# A nanobody against a DUF1798 domain-containing protein

The target is a DUF1798 domain-containing protein from Staphylococcus auricularis.

Target sequence: MIETLDQLLALLTTMSQTYERAKKEGDFDFFEVVQPFAEKVDQTLDQFKTFNKEVVRLPYMNQTKFDLLIENMKALSVECHFQRTSRKLFTEKLKATHYDLNYIKRNEL

Starting nanobody, numbered sequentially along the chain: QVQLQESGGGLVQAGGSLRLSCAASGSIIRLNVLGWYRQAPGKQREFVAISGVFQTIYAGSVKGRFTISRDNAKNTVYLQMNSLEPEDTAVYYCNVAKFIDQYWGQGTQVTVSA

The structures and effects on binding described here are a prediction model's informed guesses, and none was measured.

## The three CDR loops

The first trial changed the binder's Gly52 to Ser in CDR2, and the design ranked better. Glycine had made no stable contact, whereas serine rested against the target's Thr14, probably filling a small gap. This variant became the current lead.

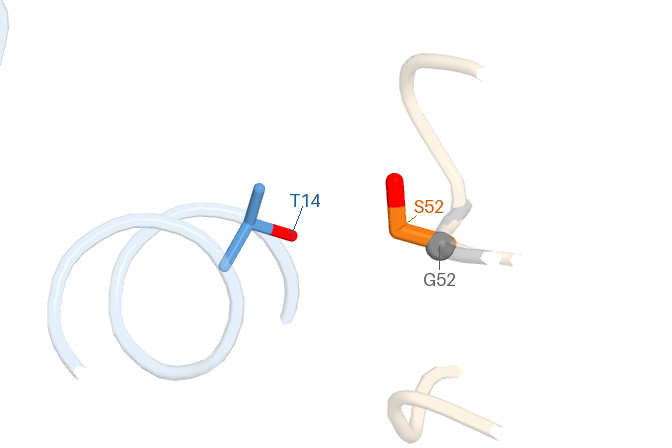
Gly52 to Ser beside the target's Thr14, with the old side chain gray, the new one orange and target residues blue. These views use one predicted model apiece and draw its polar contacts as dashes; some don't hold up in repeat predictions, and the text doesn't count them.

With the binder's Phe99 to Ile in CDR3, predicted affinity fell sharply. The phenylalanine had lain against the target's Leu94, Lys95 and His98 while its backbone hydrogen-bonded to Thr13. The variant had no reliable pose, suggesting that a branched hydrophobic side chain could not replace the broad, flat ring.

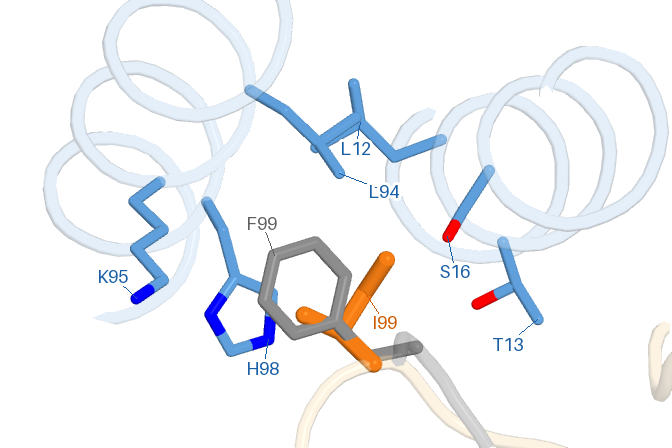
Phe99 to Ile, with the target's Leu12, Thr13, Ser16, Leu94, Lys95 and His98.

In CDR1, Leu31 to Ser scored far below the current lead. The leucine had covered the target's Asp6 and Ala10, and the serine variant could not be placed with confidence. In this setting, the loop apparently needed the larger side chain.

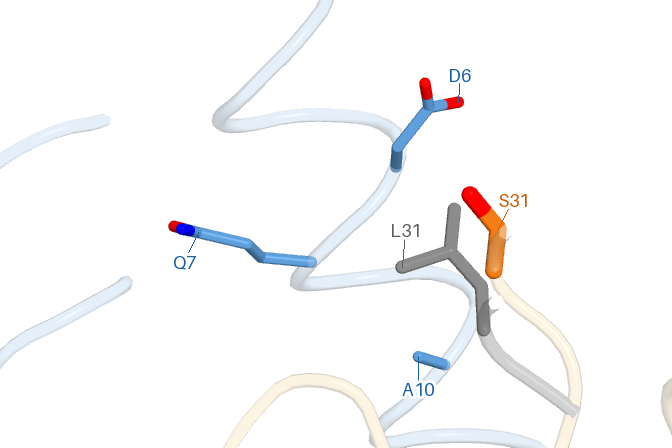
Leu31 to Ser, with the target's Asp6, Gln7 and Ala10.

Next door, Arg30 to Gln also ranked far worse. Arginine had formed a salt bridge with the target's Asp6, while the shorter, neutral glutamine found no steady partner. The charge pair was presumably lost with nothing to compensate.

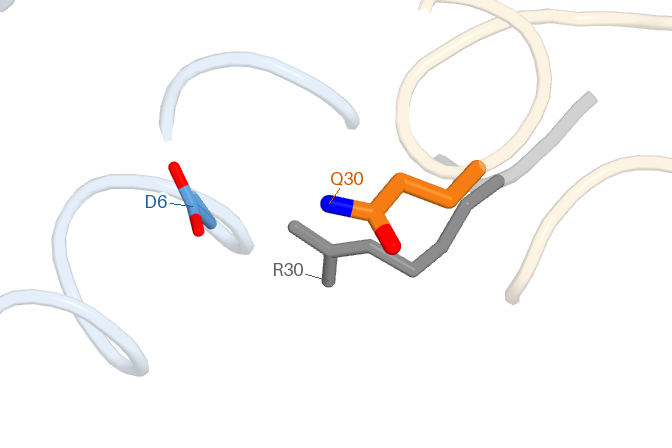
Arg30 to Gln near the target's Asp6.

## Around binder positions 54 and 99

The next trial combined Arg30 to Pro with Phe54 to Val, and predicted affinity rose. The binder shifted on the target, and proline gave up the salt bridge without making a stable contact of its own. In CDR2, Phe54 had touched the target's Pro36, Phe37 and Lys40, whereas valine sat against Gln7, Leu11 and Lys40.

The binder's Val53 moved from the target's Ala10 to Gln7. Its Asn95 gained a hydrogen bond to the target's Gln17, which its Val33 no longer touched. The new seating may have outweighed the lost salt bridge, though neither substitution could be credited alone. Both were carried forward.

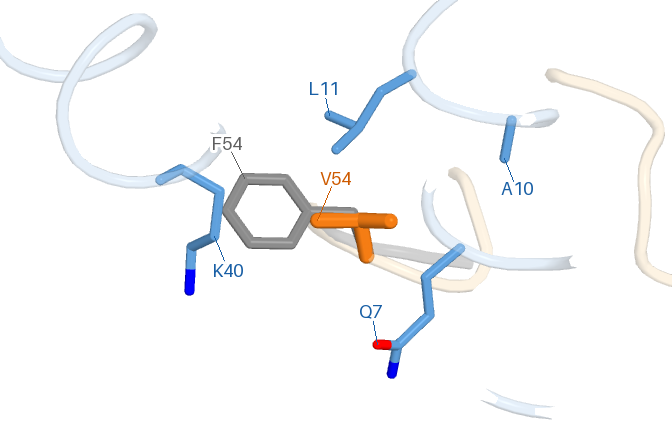
Phe54 to Val, with the old binder laid onto the new pose, beside the target's Gln7, Ala10, Leu11 and Lys40.

Trimming the binder's Val54 to Gly ranked far worse. Glycine had no side chain to offer the target's Gln7, Leu11 and Lys40, and the pose became uncertain. Valine's small hydrophobic surface had probably helped hold CDR2 in place.

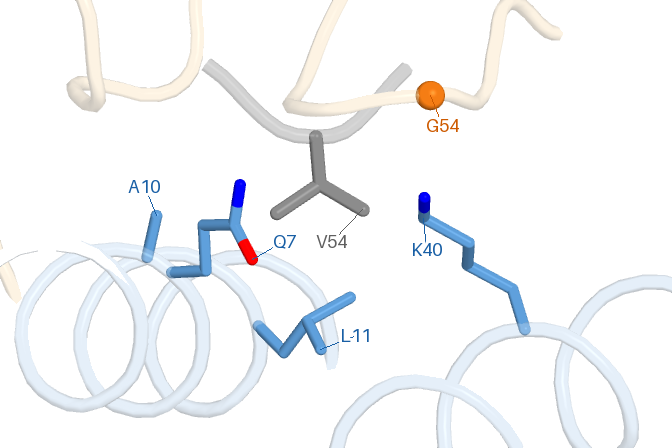
Val54 to Gly, with the target's Gln7, Ala10, Leu11 and Lys40.

Back in CDR3, Phe99 to Ser lowered predicted affinity steeply. No dependable pose emerged, presumably because a small polar residue could not cover the target's Leu94, Lys95 and His98 as the ring had.

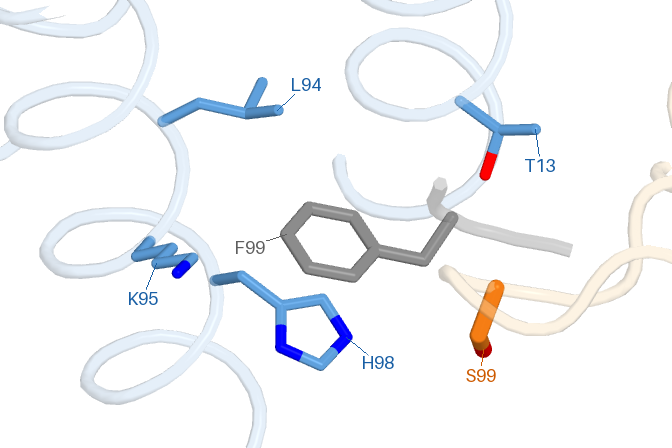
Phe99 to Ser, with the target's Thr13, Leu94, Lys95 and His98.

Phe99 to Tyr together with Ile100 to Ser scored far below the current lead, again without a trustworthy pose. The binder's Ile100 had only grazed the target's Ser16, Leu94 and Lys95. Tyrosine's hydroxyl may have been hard to accommodate where Phe99 sat, but the loss of isoleucine could also have mattered.

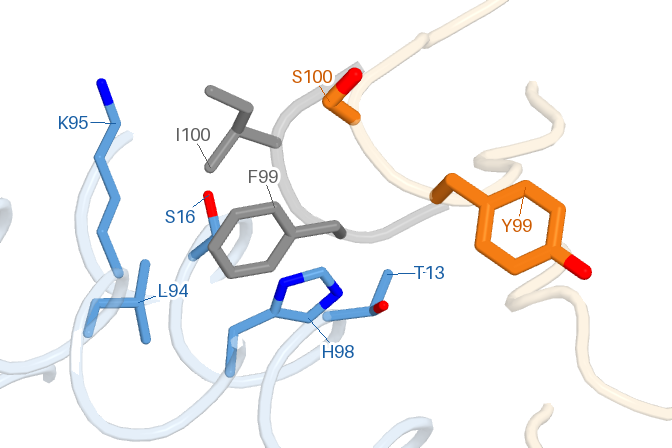
Phe99 to Tyr and Ile100 to Ser, laid onto the earlier design's pose, with the target's Thr13, Ser16, Leu94, Lys95 and His98.

Pairing Leu34 to Met with Val54 to Phe ranked far worse. Binder residue 34 had no stable target contact in either form. The restored ring met the target's Ala10, Leu11, Phe37 and Lys40, but the pose shifted and both it and the binder's Val53 were left off the target's Gln7. New contacts elsewhere, including the binder's Ile57 with the target's Phe28, did not rescue the design. The ring may have favored a poorer seating, although an effect of methionine within the nanobody could not be excluded.

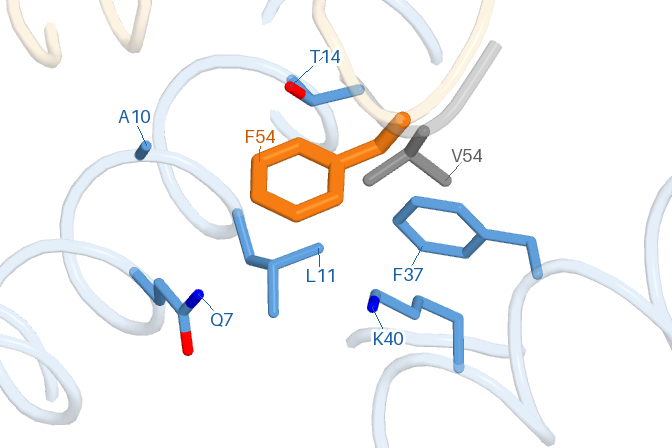
Val54 to Phe, with the old binder laid onto the new pose, beside the target's Gln7, Ala10, Leu11, Thr14, Phe37 and Lys40.

## Along the target's helix from Asp6 to Arg21

The binder's Ser52 to Asp ranked about the same as the current lead. Serine by now only brushed the target's Ala10, while aspartate hydrogen-bonded to Thr14. The cost of stripping water from a charged group may have cancelled that gain, and serine was retained.

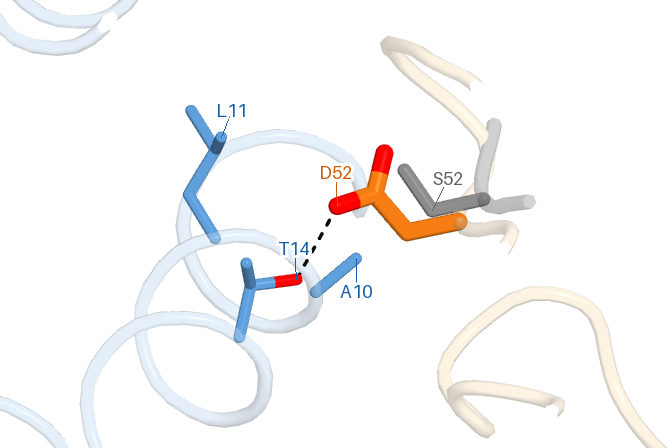
Ser52 to Asp, with the target's Ala10, Leu11 and Thr14.

Reverting Ser52 to Gly made predicted affinity fall a long way. Only a light touch on the target's Ala10 disappeared, too little to explain the drop. Since serine and aspartate both served here, glycine may have left CDR2 too flexible.

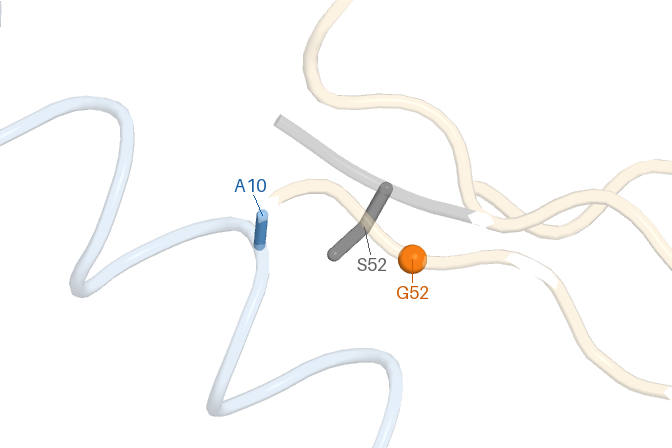
Ser52 to Gly near the target's Ala10.

Leu31 to Ser was tried again, and this time it scored above the current lead and was kept. Leucine had contacted the target's Asp6 and Leu9, and serine held on to Leu9. The binder's Pro30 now settled against the target's Asp6, and its framework residue Tyr37 gained a hydrogen bond to the target's Gln17. With Pro30 and Val54 present and the pose altered, a smaller residue probably let the binder nestle in, where earlier it had simply removed support.

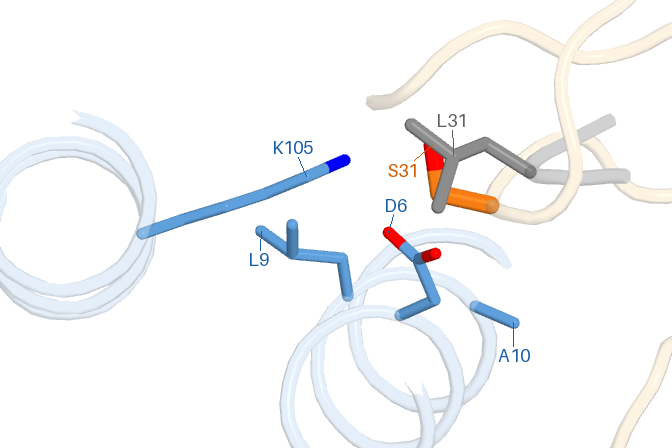
Leu31 to Ser, with the target's Asp6, Leu9, Ala10 and Lys105.

A trial of Pro30 to Ser with Val54 to Gly ranked far worse. Serine scarcely reached the target's Asp6, and glycine traded valine's packing for a backbone hydrogen bond to the target's Lys40. The binder's Phe47 also left the target's Arg21. Glycine at 54 had been very costly alone, so it may have accounted for much of this loss.

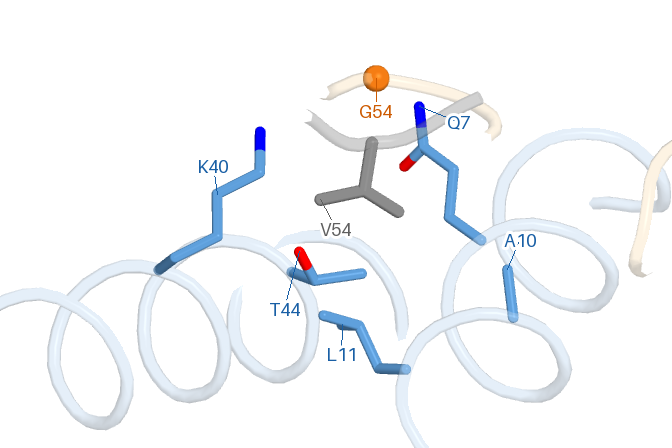
Val54 to Gly, with the target's Gln7, Ala10, Leu11, Lys40 and Thr44.

## CDR2, CDR3 and the contacts near the target's Gln17

Predicted affinity fell with the binder's Gln55 to Tyr. Glutamine had just skimmed the target's Phe37 and Lys40, and tyrosine pressed against both. The fuller contact did not explain the poorer result.

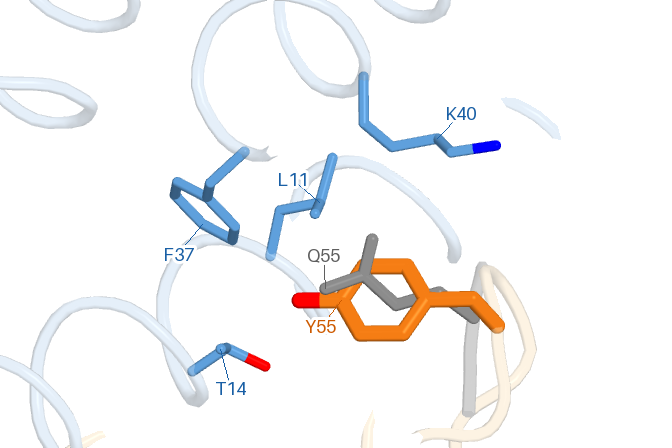
Gln55 to Tyr, with the target's Leu11, Thr14, Phe37 and Lys40.

Repeated on the current lead, Phe99 to Ile again scored far below it. Isoleucine touched the target's Leu12, Leu94 and His98 but missed Lys95, and its backbone hydrogen bond went to Ser16 instead of Thr13. The different shape seemed to reposition CDR3 unfavorably.

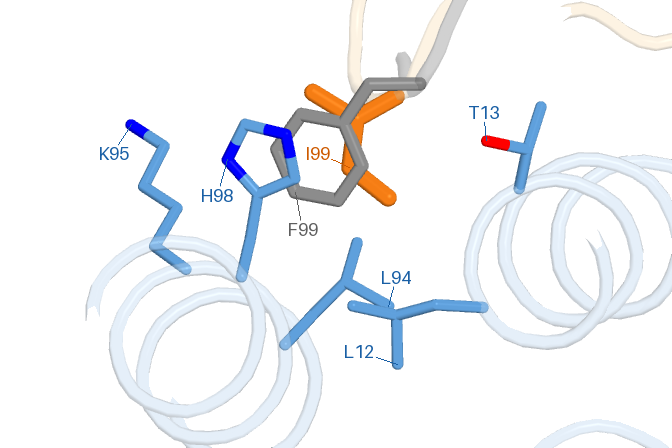
Phe99 to Ile, with the target's Leu12, Thr13, Leu94, Lys95 and His98.

Val53 to Gly combined with Lys98 to Asp ranked worse. Glycine lost valine's contact with the target's Gln7, while binder residue 98 only grazed the target's Thr13 with either charge. The binder's Tyr37, Asn95 and Ala97 all let go of the target's Gln17. Those losses probably outweighed the gains, which included a hydrogen bond from the binder's Gln44 to the target's Lys24, but neither substitution could be singled out.

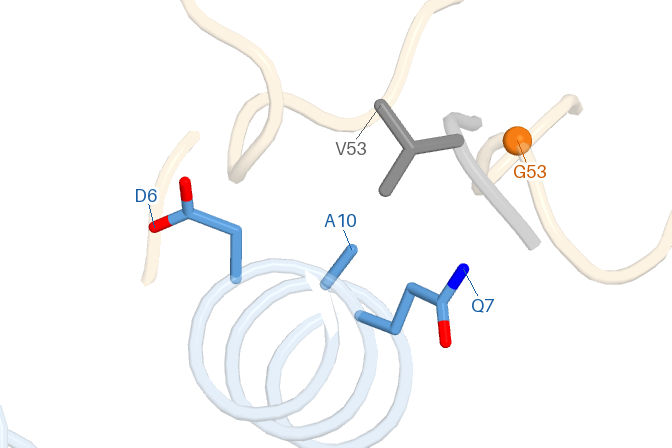
Val53 to Gly, with the target's Asp6, Gln7 and Ala10.

With Val33 to Met and Phe99 to Tyr together, predicted affinity dropped heavily. Methionine lay against the target's Thr14 rather than Thr13. Tyrosine kept the backbone bond to Thr13 and added one to Gln17, but lost the target's Lys95.

The binder's Ser31 and Gln102 also gained hydrogen bonds, yet its Tyr37, Phe47 and Val54 parted from the target's Gln17, Arg21 and Lys40, respectively. The larger side chains may have disturbed the overall fit, though their separate effects remained unknown.

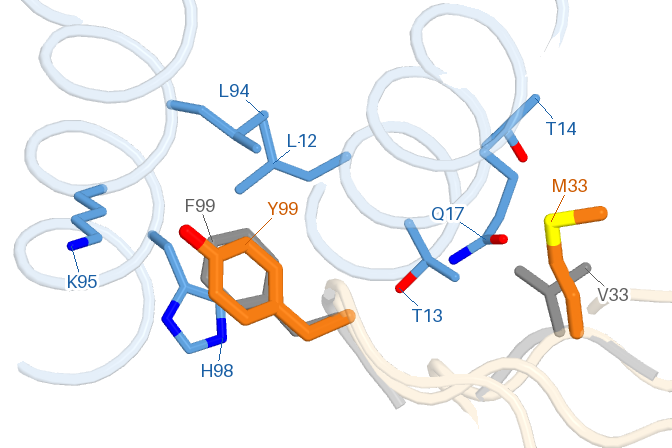
Val33 to Met and Phe99 to Tyr, with the target's Leu12, Thr13, Thr14, Gln17, Leu94, Lys95 and His98.

## What the target wants from a binder

The best design carried Arg30 to Pro, Leu31 to Ser, Gly52 to Ser and Phe54 to Val. It ranked far better than the starting nanobody, with a confidently predicted interface.

Final sequence: QVQLQESGGGLVQAGGSLRLSCAASGSIIPSNVLGWYRQAPGKQREFVAISSVVQTIYAGSVKGRFTISRDNAKNTVYLQMNSLEPEDTAVYYCNVAKFIDQYWGQGTQVTVSA

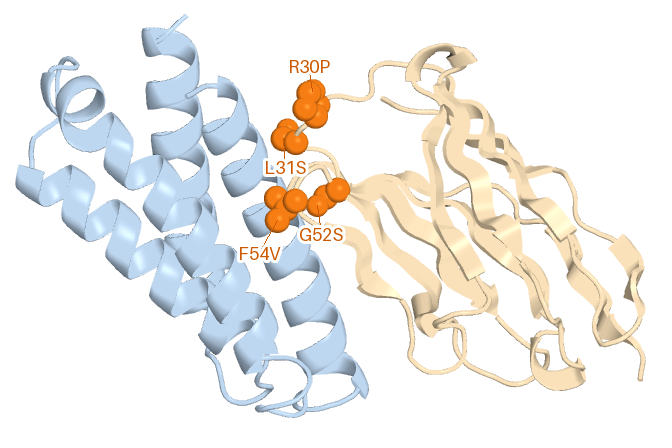
The final complex, with the target pale blue, the binder pale orange and the side chains that differ from the start as orange spheres.

The predictions favor phenylalanine at binder position 99, its ring against the target's Leu94, Lys95 and His98 and its backbone bonded to Thr13. In CDR2, they favor compact hydrophobic valines at 53 and 54, facing the target's Gln7, Leu11 and Lys40, and a small polar residue at 52.

In CDR1, they favor Pro30 by the target's Asp6, Ser31 by Leu9 and Val33 by Thr13, though serine helped only once Pro30 and Val54 were present. The binder's Tyr37 and Asn95 supply hydrogen bonds to the target's Gln17, with its Ala97 alongside and its Phe47 against the target's Arg21.

The predictions argue against replacing the binder's Phe99, placing glycine at 52 or 54, or putting tyrosine at 55. They also warn against collecting new contacts at the expense of those that already seat the binder along the target's helices.